# Interface edits in a minibinder against a Sphingomonas DUF3828 protein

An aspartate in a glycine-rich loop marked the site on the target, a DUF3828 domain-containing protein from Sphingomonas. It met both an aromatic ring and an arginine of the 94-residue starting minibinder.

Target sequence: MILFLLAAAAAQPAAETPRAFMQHLYASYRVRDYSPFDHPDRVFAPRLAAALAEDSKLANGEVGYLDGDPVCQCQDTAGMRATVVKVSQRDARNAVVEVSIGFTGDKPRKARFSLERGGSEWRIADVSSADEPSLLRAVEESNRKQRRKH

Starting binder sequence: MRDIRVFIQPGPPGAVYKYAVLIRDVKTGATASIAIYKDGRVTLKVNEKDGLSKEEIREILEEAYEILLKSRERNPSRKIDLALKAVAEILREL

Computed backbone of the complex, before any changes:
Amino acid sequence: MILFLLAAAAAQPAAETPRAFMQHLYASYRVRDYSPFDHPDRVFAPRLAAALAEDSKLANGEVGYLDGDPVCQCQDTAGMRATVVKVSQRDARNAVVEVSIGFTGDKPRKARFSLERGGSEWRIADVSSADEPSLLRAVEESNRKQRRKH
Amino acid sequence: MRDIRVFIQPGPPGAVYKYAVLIRDVKTGATASIAIYKDGRVTLKVNEKDGLSKEEIREILEEAYEILLKSRERNPSRKIDLALKAVAEILREL
Repeated sequence: MILFLLAAAAAQPAAETPRAFMQHLYASYRVRDYSPFDHPDRVFAPRLAAALAEDSKLANGEVGYLDGDPVCQCQDTAGMRATVVKVSQRDARNAVVEVSIGFTGDKPRKARFSLERGGSEWRIADVSSADEPSLLRAVEESNRKQRRKH
Repeated sequence: MRDIRVFIQPGPPGAVYKYAVLIRDVKTGATASIAIYKDGRVTLKVNEKDGLSKEEIREILEEAYEILLKSRERNPSRKIDLALKAVAEILREL
């Protein structure tokens, strides 16, 4: 009976926190040639992933709306260090994580990540930065404009 | 005076290119991109609306090359090596 209680606890591993999700995501940059765009569905929530995929498809090897990596707020990841500075979890499925993203020799950049959880996994639903209140809205608007060009 | 930014973007799933080297002059909004195909070909695309001369394109690519060299010094990787090779190949053909 006691052994089953221990096994039942092991069958329910602790859900990853919003902070841990972001920290693990930035740790992935230690892998040579890592990009969040290799597997966007593992990083971005479905709507944002779809918008980013369409932007890339419409750009077809040219510069689309996205001209950098929104996770690191950068074009070059060399010397990148990210620090979670604030976590605001609104409910079990929604959180906002503010990150300070530093680079050797440069001023740090701030970004706010709107996270949503489907099931047990957090994903980035939107990104807000100094010059861009909503990446999702901006990319979706750009996609609509590009679809009308032909 | 230019403010060049360079990004190496992997092709999305199903794309025929492996990487795109995306180059933007932040001050003018001018862009250039180099597709690195899975078979090793490279192609340059510029936005004709930017009105760049051949000399201006060369200048942008030369700055991108120097940025990539600095990036490689800080964080060597295969994608940076491929990007450097692609930019150099395009420069030789301009």

That aspartate, D67, lay in the target's N60–D69 loop, which faced the binder's strands. The binder's helices and the loop between them reached target D33 and D76. All structures and binding effects described here were computed, not measured in a laboratory. Each mutant was made from, and compared with, the incumbent, the best design up to that point.

## The strands facing the target loop

The first mutant combined R24W and K45L, and its predicted affinity was far lower. Binder R24 had formed a salt bridge with target D67, and binder K45 had rested against target E62. The mutant could not be placed reliably. Removing positive charges from beside an acidic loop was a plausible cause, although neither edit was isolated.

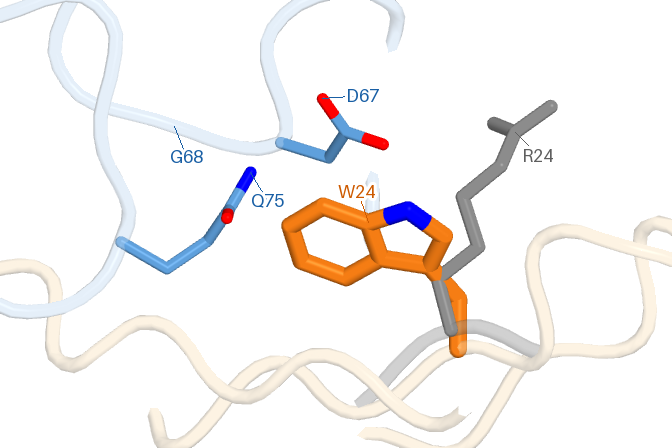
R24W laid onto the earlier pose near target D67, G68 and Q75, with the old side chain gray, the new one orange and target residues blue. Dashes in these pictures mark polar contacts in a single prediction; the description keeps to bonds found in a majority of the models.

A32V gave a predicted gain and became the incumbent. On binder strand 3, both alanine and valine only grazed target V63, while binder P12 gained contact with target S56. Valine generally suits strands and may have steadied this one, but the local contacts did not explain the gain.

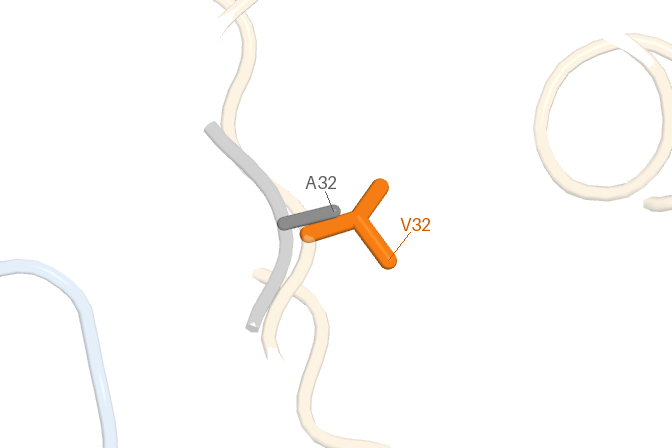
A32V, with no target residue close enough to be drawn.

## Helix 2

With R78L and K79R, predicted affinity was higher, and both edits were carried forward. Both binder positions kept their backbone hydrogen bonds to target D33. R79 added a hydrogen bond to the D33 backbone and a salt bridge with target D38. Arginine's broad, charged tip probably suited this acidic patch, though a contribution from L78 could not be excluded.

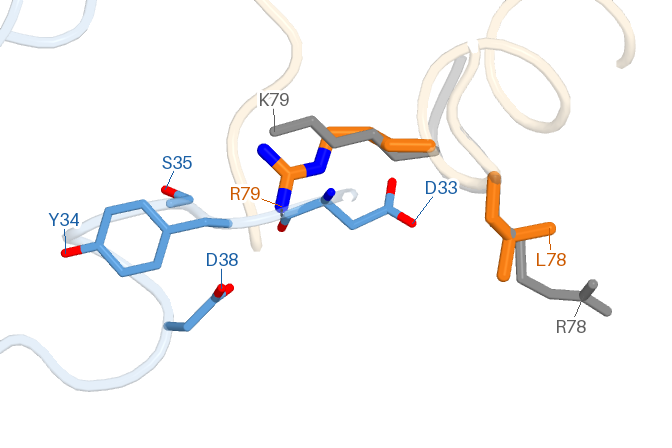
K79R and R78L beside target D33, Y34, S35 and D38.

## The face of the sheet

L22F brought a large predicted loss. The leucine on binder strand 2 had lain against target V63, whereas the mutant had no dependable binding geometry. A rigid aromatic ring may have fitted this space poorly.

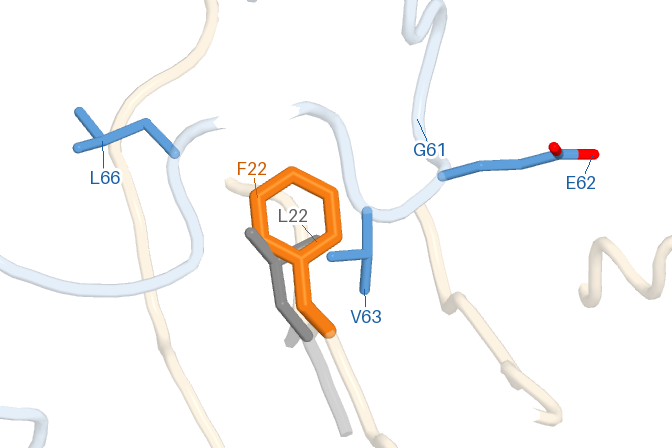
L22F near target G61, E62, V63 and L66.

The pairing of L22A with T31S also left predicted affinity far lower. Both smaller side chains still touched target V63. Binder Q9 and Y17 gained hydrogen bonds to target S56 and binder R24 settled against target D67, while binder N75 lost contact with target A78. The added contacts may not have offset thinner nonpolar cover over V63.

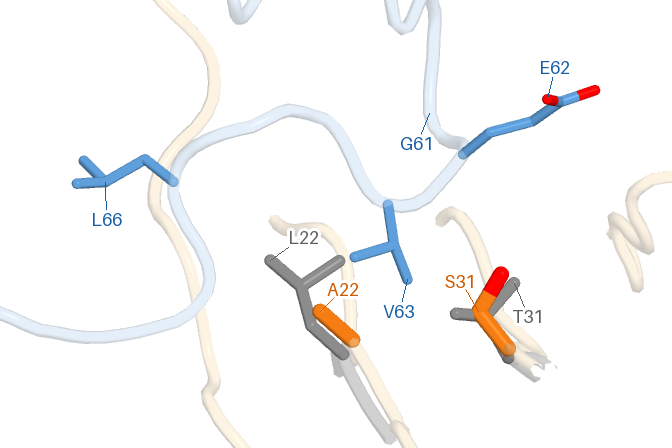
L22A and T31S near target G61, E62, V63 and L66.

For L22Q with S33D, the predicted loss was large, and the mutant's placement was uncertain. In the incumbent, binder L22 had contacted target V63, and binder S33 had hydrogen-bonded to the target G61 backbone while touching E62. Glutamine offered a polar group to a nonpolar partner, and aspartate could have repelled E62; either might have been responsible.

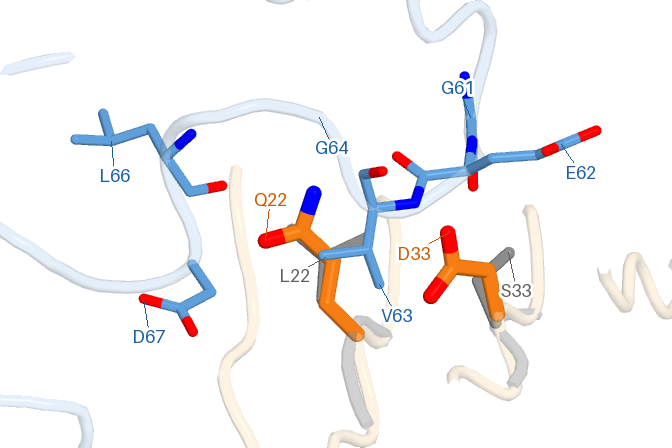
L22Q and S33D laid onto the earlier pose, near target G61, E62, V63 and D67.

A mutant carrying F7Y and S33H had much lower predicted affinity. F7, on binder strand 1, had nestled among target F37, D67, G68, D69 and Q75, and no trustworthy arrangement emerged after the edits. The added hydroxyl may have lacked room there, or histidine may have been too bulky to reproduce serine's bond to target G61.

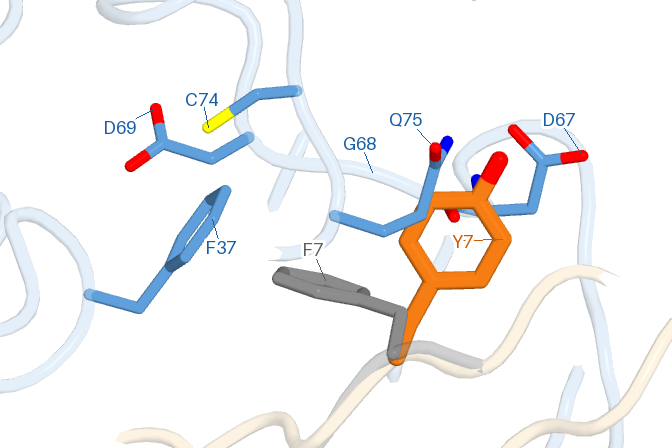
F7Y laid onto the earlier pose, among target F37, D67, G68, D69 and Q75.

T31S alone produced a predicted loss, so the incumbent stood. Serine on binder strand 3 still touched target V63, and binder P76 gained a backbone hydrogen bond to target R32. Because serine lacks threonine's methyl group, the result suggested that this group helped to cover V63 or to support the strand.

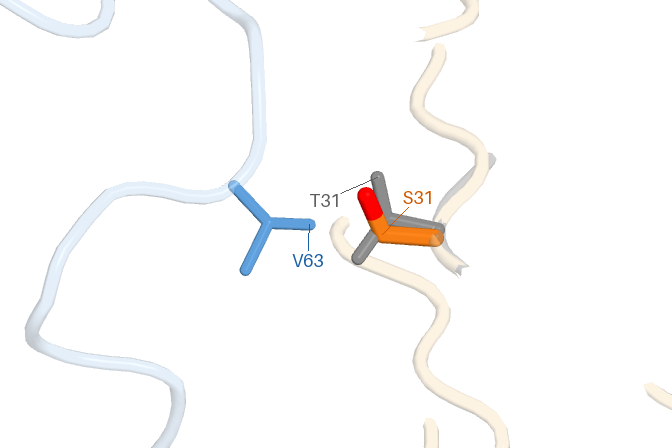
T31S beside target V63.

## The strands and their adjoining loops

Together, P10L, K38E and D50Q raised predicted affinity and entered the incumbent. On binder strand 1, proline had touched target S35 and F37, whereas leucine touched only F37, which binder F7 no longer contacted. Binder P12 reached target K57, and binder Y17 gained a hydrogen bond to the target G61 backbone.

Binder loop positions 38 and 50 made no lasting target contact before or after, but a like-charge approach between binder K49 and target K149 disappeared. Better nonpolar packing or reduced repulsion could have contributed, and no single edit could be credited.

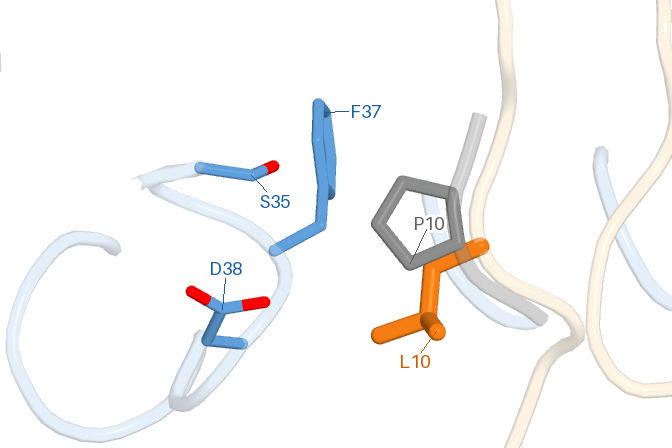
P10L near target S35, F37 and D38.

T31S was repeated on this new incumbent and gave a large predicted loss. Contact with target V63 again persisted, while binder P12 lost contact with target K57. The repeat supported the inference that threonine's branched shape mattered, even though serine could reach the same partner.

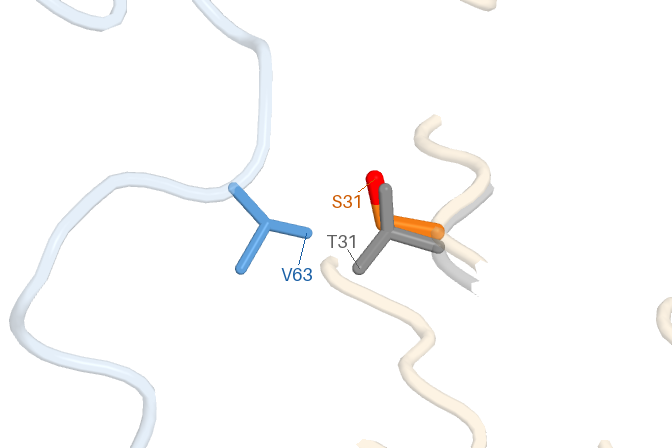
T31S in the updated binder, beside target V63.

Combining V26R and R41S yielded a predicted gain, and both edits were retained. In a binder loop, V26 had made no stable target contact, but R26 formed a salt bridge with target D67. Binder R24 kept its own bridge to D67 and gained a hydrogen bond to the target G64 backbone. Position 41, on binder strand 4, had no steady partner on the target in either form. The new charge pair was the likelier explanation, although the edits were not separated.

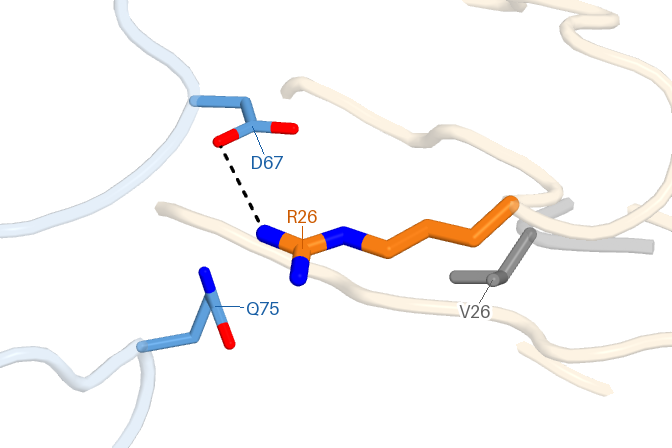
V26R near target D67 and Q75.

After R24K and N47L, predicted affinity was far lower, and the complex could not be modelled with confidence. R24, on binder strand 2, had engaged both target D67 and the G64 backbone, while binder loop residue N47 had only brushed target E62. Lysine preserved the charge but perhaps not arginine's hydrogen-bonding geometry. An effect of the leucine also remained possible.

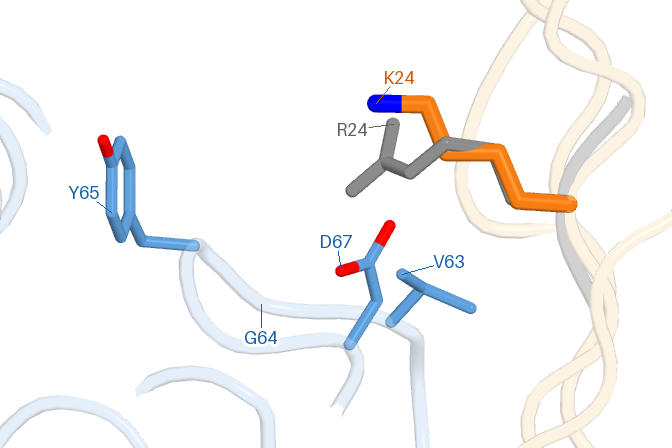
R24K laid onto the earlier pose, near target V63, G64, Y65 and D67.

## The surface opposite target G61

A20K led to a large predicted loss. The small alanine on binder strand 2 had sat against target G61, and the mutant's position on the target was unresolved. Glycine permits a close approach to the backbone, which a long, charged side chain may have disturbed.

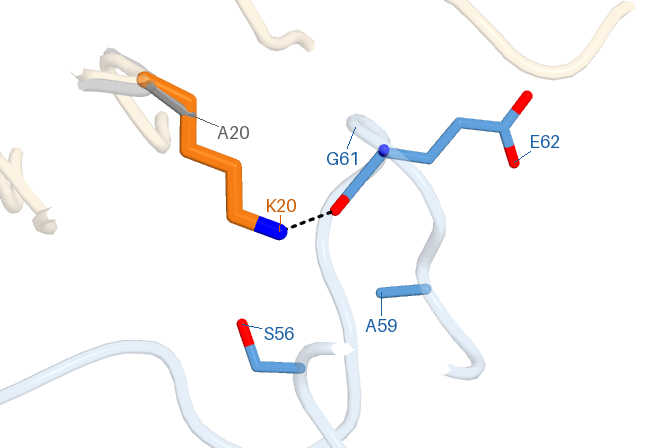
A20K near target S56, A59, G61 and E62.

When A20K was joined by T31S and A35L, predicted affinity was again far below the incumbent's. Binder K20 touched target G61 and hydrogen-bonded to the E62 backbone. On binder strand 3, L35 reached G61, which alanine had not steadily done, and S31 stayed against target V63. Binder F7, L22 and R24 added contacts with target F37, D67 and Y65, respectively. However, binder Y17 lost its contact with target N60 and its hydrogen bond to G61, suggesting that the added bulk had shifted the fit.

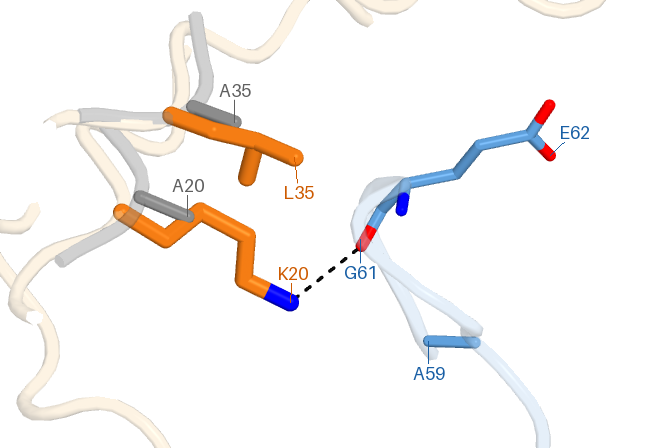
A20K and A35L near target A59, G61 and E62.

A20K and A35L, with T31 left intact, likewise gave a large predicted loss. Both new side chains touched target G61, and K20 again bonded to the target E62 backbone. Binder L22 and R24 gained packing against target D67, and binder N47 hydrogen-bonded to E62, but binder Y17 lost the same interactions as before. T31S was therefore not needed for the loss, and crowding near G61 was consistent with every mutant containing K20.

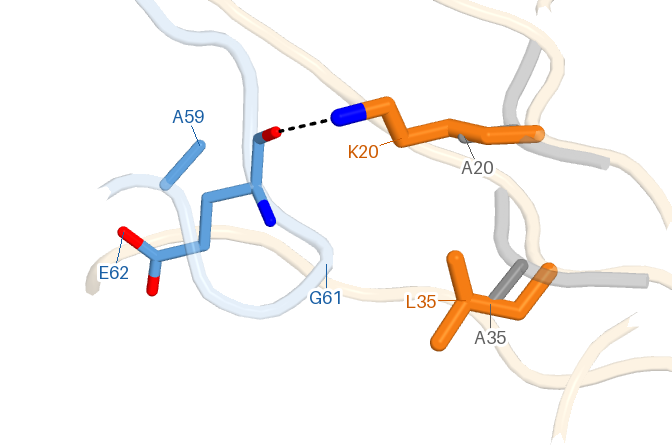
The A20K and A35L pair beside target A59, G61 and E62.

## The whole interface

The best design carried P10L, V26R, A32V, K38E, R41S, D50Q, R78L and K79R. Its predicted affinity was far higher than that of the starting binder, and its interface was modelled with confidence.

Final binder sequence: MRDIRVFIQLGPPGAVYKYAVLIRDRKTGATVSIAIYEDGSVTLKVNEKQGLSKEEIREILEEAYEILLKSRERNPSLRIDLALKAVAEILREL

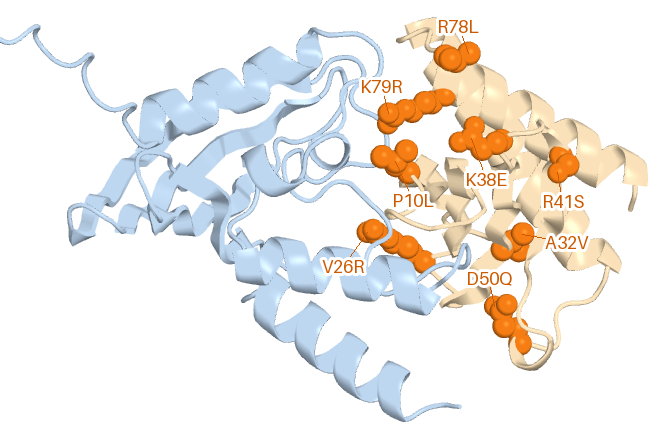
The final complex, with the target pale blue, the binder pale orange and side chains that differ from the start as orange spheres.

The predictions favored arginines facing the target's aspartates: binder R24 and R26 at D67, and R79 at D33 and D38. Along the target's N60–V63 stretch, they favored closely sized binder side chains, with small A20 and hydrogen-bonding S33 at G61, and aliphatic L22 and branched T31 at V63. Valine was preferred to alanine at binder position 32. The best design also kept aromatic binder F7 against target D67–D69 and Q75, Y17 against N60 and G61, and S71 and R74 against D76, although none of these was edited alone.

The changes to avoid, by these predictions, were lysine at binder position 20, phenylalanine at 22 and serine at 31. Mutants that made L22 smaller or polar, or replaced F7, R24, S33 or K45, also fared poorly, though always with another edit present. Overall, the predictions favored adding positive charge beside the target's aspartates while preserving the close fit over G61 and V63.